# Designing a minibinder for a DUF4188 domain-containing protein

The target is a DUF4188 domain-containing protein from a Chloroflexia bacterium.

Target sequence: MRKRTPTVQADRYRADFPEGTVVLLIGMRVNSIWRLRTWLPVFVAMPRMLRELARQPELGLLGARTEVAWRRATVIQYWESMDKLMAYSAANDREHLPAWKAYNVSAKRSGPVVGIWHEAYAVHPSTSHIVYRHMPAFGMASAVGEVPKQPVRGHREARSRGIHDVRIMPGNFSASRHHTAPE

Starting binder: DELTETIMYLTKKMRDKIPYQVIPDEDKAVENFMGQLEKIMEAYKNGESMAPLVQETLESIAQ

Predicted complex (target, then binder):
Amino acid sequence: MRKRTPTVQADRYRADFPEGTVVLLIGMRVNSIWRLRTWLPVFVAMPRMLRELARQPELGLLGARTEVAWRRATVIQYWESMDKLMAYSAANDREHLPAWKAYNVSAKRSGPVVGIWHEAYAVHPSTSHIVYRHMPAFGMASAVGEVPKQPVRGHREARSRGIHDVRIMPGNFSASRHHTAPE
Amino acid sequence: DELTETIMYLTKKMRDKIPYQVIPDEDKAVENFMGQLEKIMEAYKNGESMAPLVQETLESIAQ
């Protein structure tokens, strides 16, 4: 009945991830709060896209997290590859491209009522640094399934198991378990 | 300001619902939500309390 409290890891942990993984930062900003009918449709289009991607993990989304603060919503997304991200972005029969076209039409008519932005980065394990301490499953580690499988209880160390050397597991994208955490 | 905080809070609540559920007639649900927010904005503009309308909106989202 009650929402489950995420399990916090007792020790710090790191995560590896596949070469070619993409981090997408995508966001919206309300510039004119009173122009509700212009900006609200933009704000609800992203949850619809995330729902679509969660239902079809073969499209390439590994995980996502939304942060809403002040007049902004930012979604941090972890993608399997740049190719899959770009393919989804350009697909006429998916949620993204029609929403993008509708935004452009609205922006020409209504001016700068709502801003959108995105930044996509292909990342490499050899040039990346990922550390979590006293965190539940989070971020890249959650998206690629590289969270310690059993947290260390109390202060016992898992020396013989090398729990600190969590490895990215290929194929960790079951169709039913892509992280599309509620916002 | 208080209006912005209120509107963004309710927008977050509505957005959080969409990925979880199949919402029958989702476009109508979003339209109704916009209407509820417009009432809240009008109350604010008129110096009236937003609180009753916020409560109605939260109850509507919960359904």

All structures and binding effects here are computed rather than measured, so they may be mistaken.

## The binder's helices and their connecting loop

What happens with binder Thr4 to Glu, early in helix 1?

Result: This mutant is predicted to weaken binding, so the starting design remains the running best. Thr4 only grazes target Ile33 and Arg71, whereas Glu4 rests against Ile33 and forms a salt bridge with Arg71. The added contacts do not explain the setback, though placing a charge beside hydrophobic Ile33 may be costly.

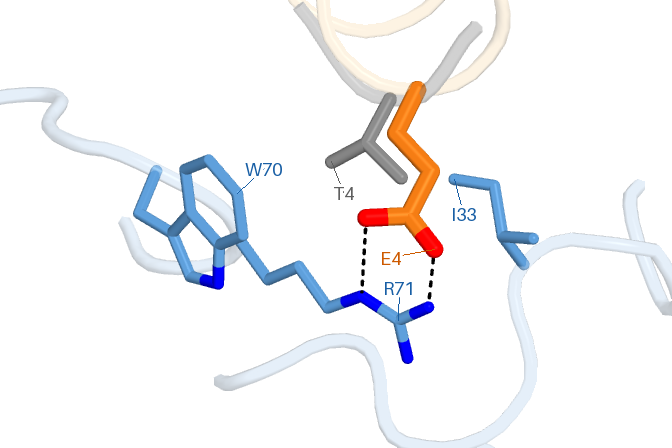
Binder Thr4 to Glu, with the old side chain in gray, the new one in orange, and target Ile33, Trp70 and Arg71 in blue. Throughout, dashed lines are the polar contacts of just the one model drawn; a bond that most other predictions lack is treated as absent in the text.

How does Gln21 to His, in the binder's loop, fare?

Result: Predicted binding is essentially unchanged, and the edit is set aside. Neither side chain keeps a lasting contact with the target, which probably explains the indifference.

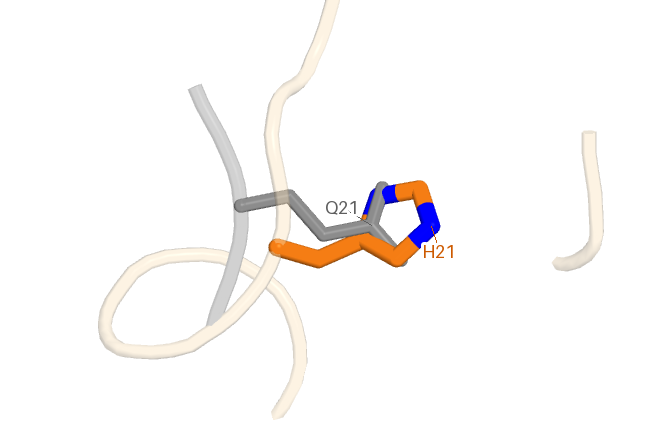
Binder Gln21 to His, with no target residue near enough to draw.

What does Asp27 to Pro do in binder helix 2?

Result: The calculation strongly disfavors this mutant, and Asp27 stays. The aspartate forms a salt bridge with target Arg48, but with proline the binder cannot be placed reliably on the target. Proline lacks the backbone amide hydrogen that a helix relies on, so a disrupted helix is a likely cause.

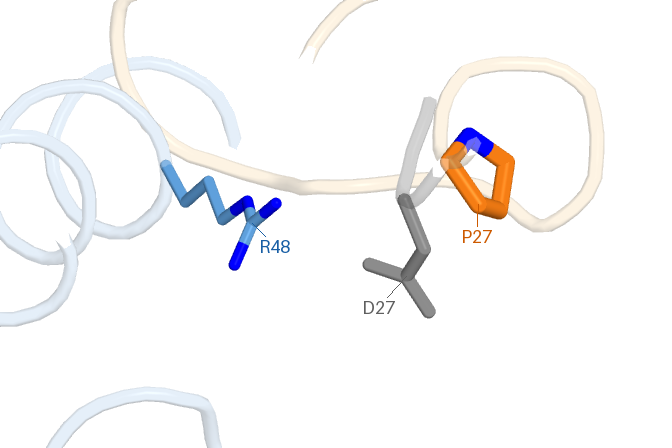
Binder Asp27 to Pro, overlaid on the earlier design's pose beside target Arg48.

## The middle of helix 1

What follows from binder Arg15 to Tyr?

Result: The edit is predicted to strengthen binding, and the mutant becomes the running best. Arg15 lies against target Phe43 and Pro47 and hydrogen bonds to the Phe43 backbone. Tyr15 gives up that bond but keeps both neighbors, adds target Met46 and Thr66, and hydrogen bonds to Thr66. A broad aromatic ring appears to suit this largely nonpolar patch better than a flexible, charged chain.

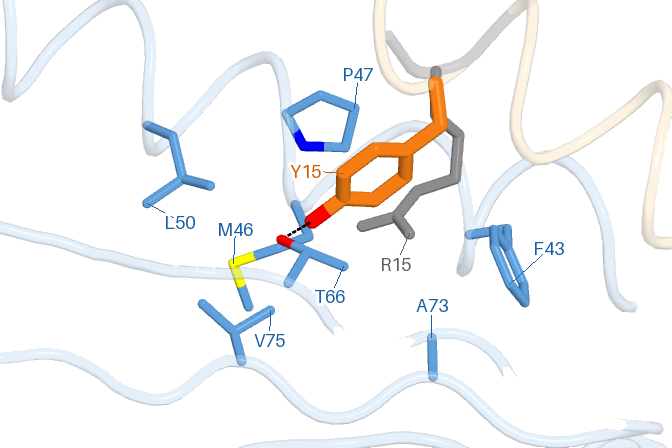
Binder Arg15 to Tyr among target Phe43, Met46, Pro47, Leu50, Thr66, Ala73 and Val75.

And binder Thr11 to Ala, one helical turn earlier?

Result: This mutant is favored by the calculation, so Ala11 joins Tyr15 in the running best. Thr11 touches target Phe43, while Ala11 touches both Trp39 and Phe43, although binder Met8 loses its own contact with Phe43. A small nonpolar side chain may let the helix settle against these rings, and alanine also forms helices more readily than threonine.

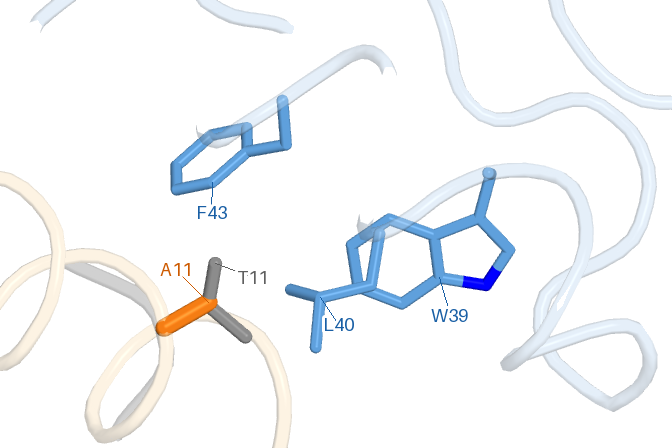
Binder Thr11 to Ala beside target Trp39, Leu40 and Phe43.

## Around target Trp34 and Arg48

What is the effect of Leu3 to Val, near the binder's N-terminus?

Result: The calculation has no real preference, and Leu3 is kept. Both residues lean on target Trp34, suggesting that the shorter hydrophobic side chain is enough here.

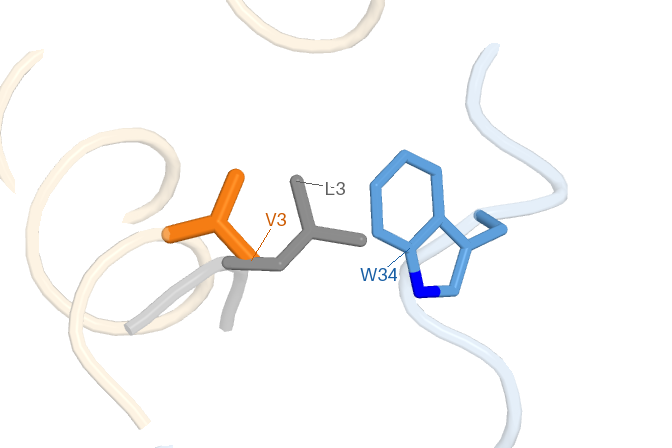
Binder Leu3 to Val next to target Trp34.

How does binder Asp27 to Leu compare with the running best?

Result: Binding is expected to stay about the same, so the edit is not carried forward. Leucine gives up the salt bridge and only brushes target Arg48. That charge pair therefore seems dispensable, which supports a backbone explanation for proline's effect at this position.

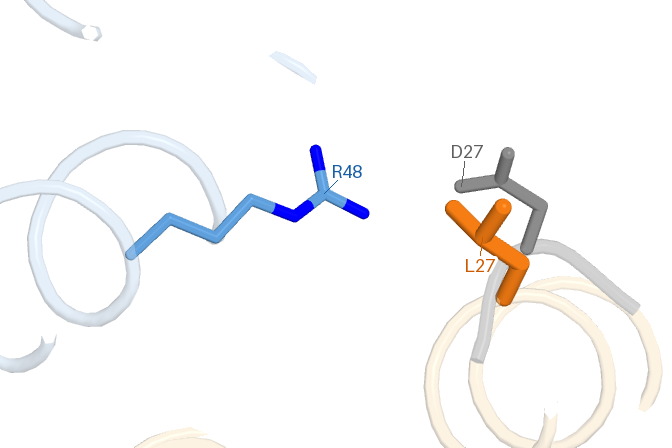
Binder Asp27 to Leu next to target Arg48.

What about binder Leu3 to Trp?

Result: The mutant is disfavored by the calculation and is dropped. Trp3 keeps leucine's contact with target Trp34 and also reaches Ile33. Binder Thr4 gains target Ile33 and loses Arg71, but the same loss accompanies Val3 without penalty. The contacts give no clear cause, though the bulky ring may fit awkwardly.

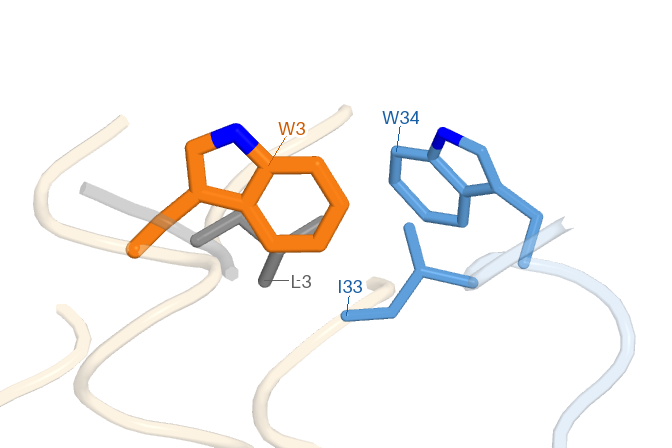
Binder Leu3 to Trp beside target Ile33 and Trp34.

## Along the target's hydrophobic surface

What comes of Pro19 to Leu, at the end of binder helix 1?

Result: Stronger binding is predicted, and this mutant takes over as the running best. Pro19 sits against target Pro47 and Arg51, whereas Leu19 meets Leu50 and Arg51. Elsewhere, binder Lys12 gains target Thr66 and binder Ile18 loses target Arg48, among other shifts. Leucine's longer reach toward a hydrophobic partner may help, as may a more regular helix end.

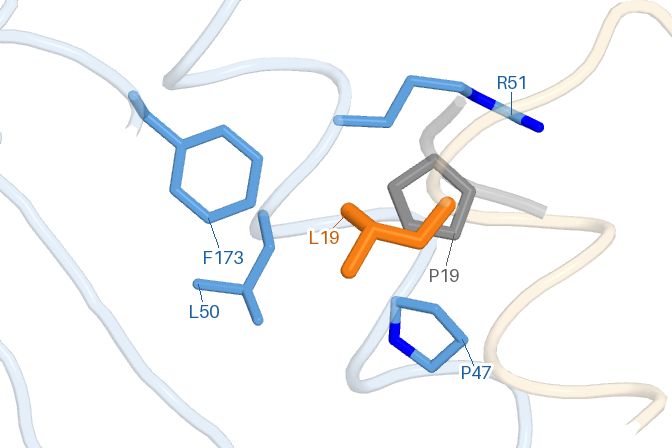
Binder Pro19 to Leu with target Pro47, Leu50, Arg51 and Phe173.

How does Leu37 to Ile fare in binder helix 2?

Result: It makes little difference to computed binding, and Leu37 remains. Either isomer contacts target Leu36, so the position of the side-chain branch seems unimportant.

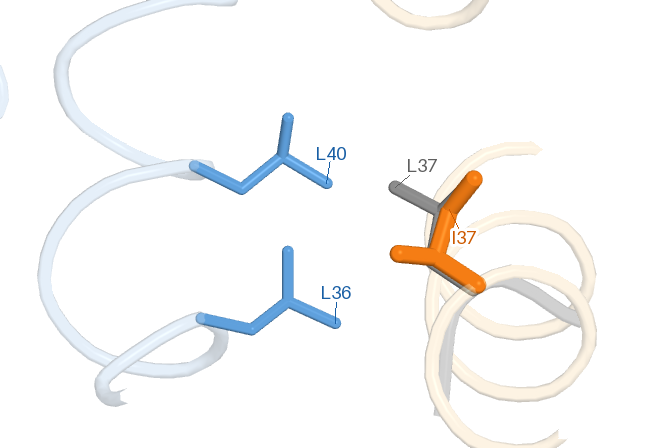
Binder Leu37 to Ile near target Leu36 and Leu40.

What does Glu5 to Gln do in binder helix 1?

Result: The mutant is neither favored nor disfavored, leaving the running best as it is. Glu5 has no consistent partner, while neutral Gln5 lies against target Trp70. That added contact apparently counts for little.

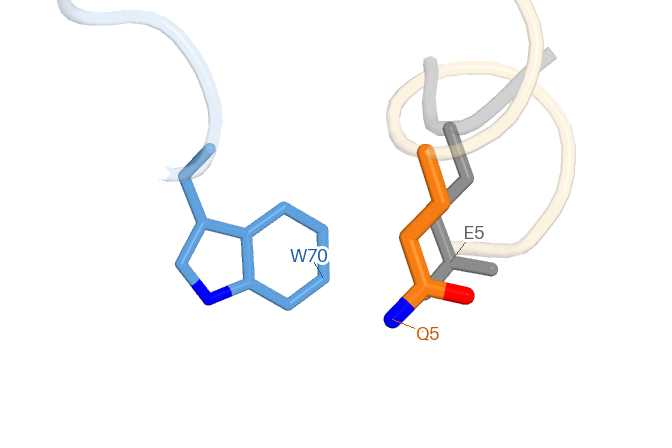
Binder Glu5 to Gln near target Trp70.

What happens with binder Tyr15 to Phe?

Result: Predicted binding holds roughly steady, and Tyr15 is retained. Without the hydroxyl, Phe15 cannot hydrogen bond to target Thr66, yet it still touches Phe43, Met46, Pro47 and Thr66 and adds Leu50. This suggests that the ring matters more than the hydrogen bond.

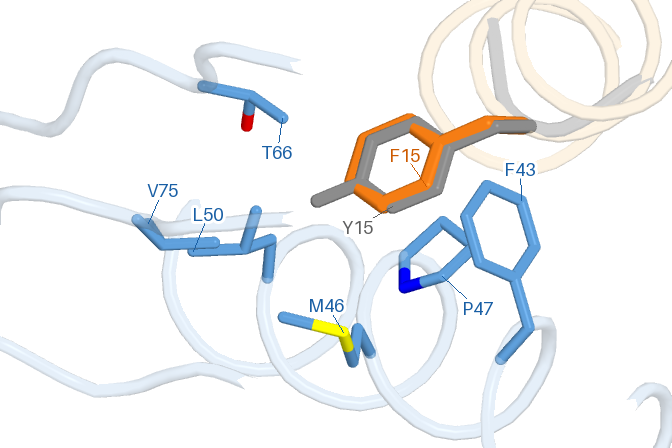
Binder Tyr15 to Phe among target Phe43, Met46, Pro47, Leu50, Thr66 and Val75.

And Met8 to Val, in binder helix 1?

Result: The calculation puts this mutant about level with the running best, which keeps Met8. Methionine reaches target Val30, Trp39 and Arg71, while the shorter valine merely skims Val68 and Trp70. The contacts do not explain why so much packing can be lost without an evident cost.

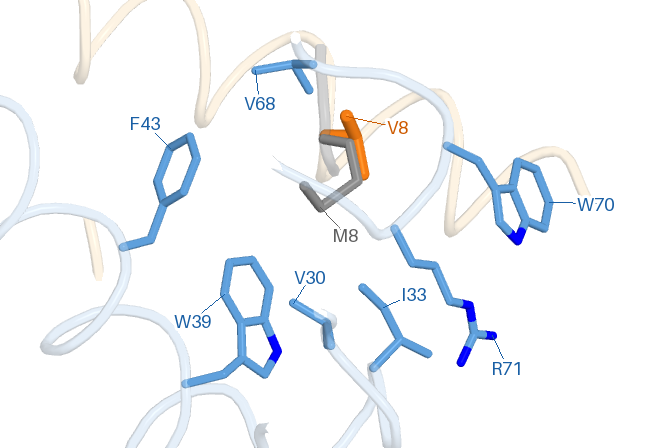
Binder Met8 to Val with target Val30, Ile33, Trp39, Phe43, Val68, Trp70 and Arg71.

What is the effect of Met34 to Val, in binder helix 2?

Result: No appreciable change in binding is predicted, and the edit is left out. Valine keeps methionine's contacts with target Leu36, Arg37 and Leu40, so a smaller nonpolar side chain seems able to cover this spot.

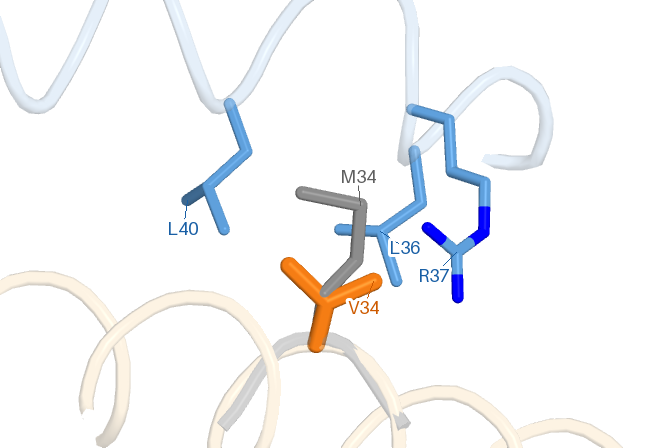
Binder Met34 to Val beside target Leu36, Arg37 and Leu40.

## The target's helical stretch from Phe43 to Arg51

How does Glu26 to Asp, early in binder helix 2, turn out?

Result: Modelled binding is much the same, so Glu26 stays. Both acids form salt bridges with target Arg48 and Arg51, whose long, flexible side chains can probably accommodate the shorter partner.

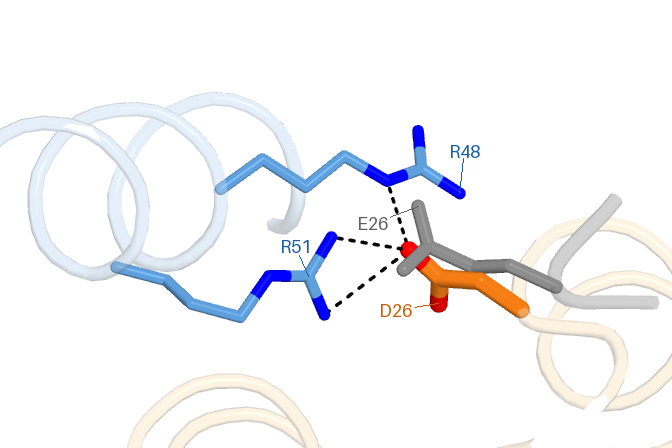
Binder Glu26 to Asp with target Arg48 and Arg51.

What follows from binder Tyr15 to Leu?

Result: The edit is predicted to weaken binding and is not adopted. Leu15 retains target Phe43 and Pro47 and picks up Val44, but loses Met46 and Thr66. Binder Met8 also shifts from target Val30 and Trp39 to Phe43. Since phenylalanine manages without the Thr66 hydrogen bond, the likelier loss is the ring's reach and flat surface.

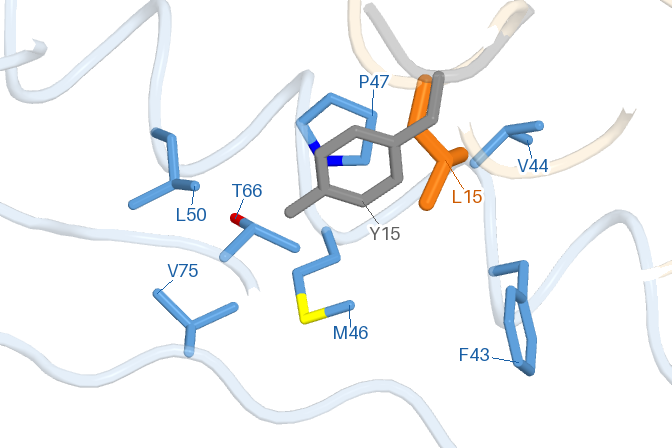
Binder Tyr15 to Leu among target Phe43, Val44, Met46, Pro47, Leu50, Thr66 and Val75.

## The whole interface

The overall best design combines Arg15 to Tyr, Thr11 to Ala and Pro19 to Leu. The calculation strongly favors it over the start and models its interface with confidence.

Final binder: DELTETIMYLAKKMYDKILYQVIPDEDKAVENFMGQLEKIMEAYKNGESMAPLVQETLESIAQ

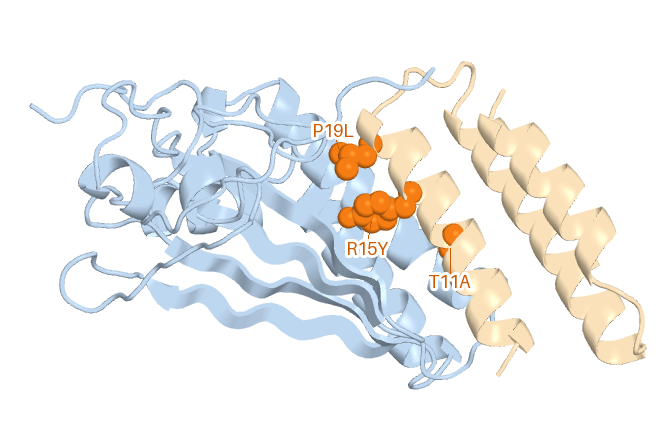
The final complex, with the target in pale blue, the binder in pale orange, and binder Ala11, Tyr15 and Leu19 as orange spheres.

What does this target want from a binder?

The predictions favor a nonpolar face on binder helix 1, with side chains sized to their sites. That means a small residue at position 11 against target Trp39 and Phe43, an aromatic ring at 15 spanning target Phe43, Met46, Pro47 and Thr66, and leucine at 19 beside target Leu50.

In the model, binder Leu3, Ile7, Phe33, Met34, Leu37, Met41 and Tyr44 cover the target's hydrophobic residues from Ile33 to Leu40, and modest aliphatic swaps at 3, 34 and 37 are tolerated. Binder acids at 26, 27, 31 and 38 pair with target Arg37, Arg48 and Arg51. Either acid serves at 26, and the charge at 27 appears optional.

The predictions argue against glutamate at binder position 4, tryptophan at 3, leucine in place of the ring at 15 and, most strongly, proline at 27 within helix 2.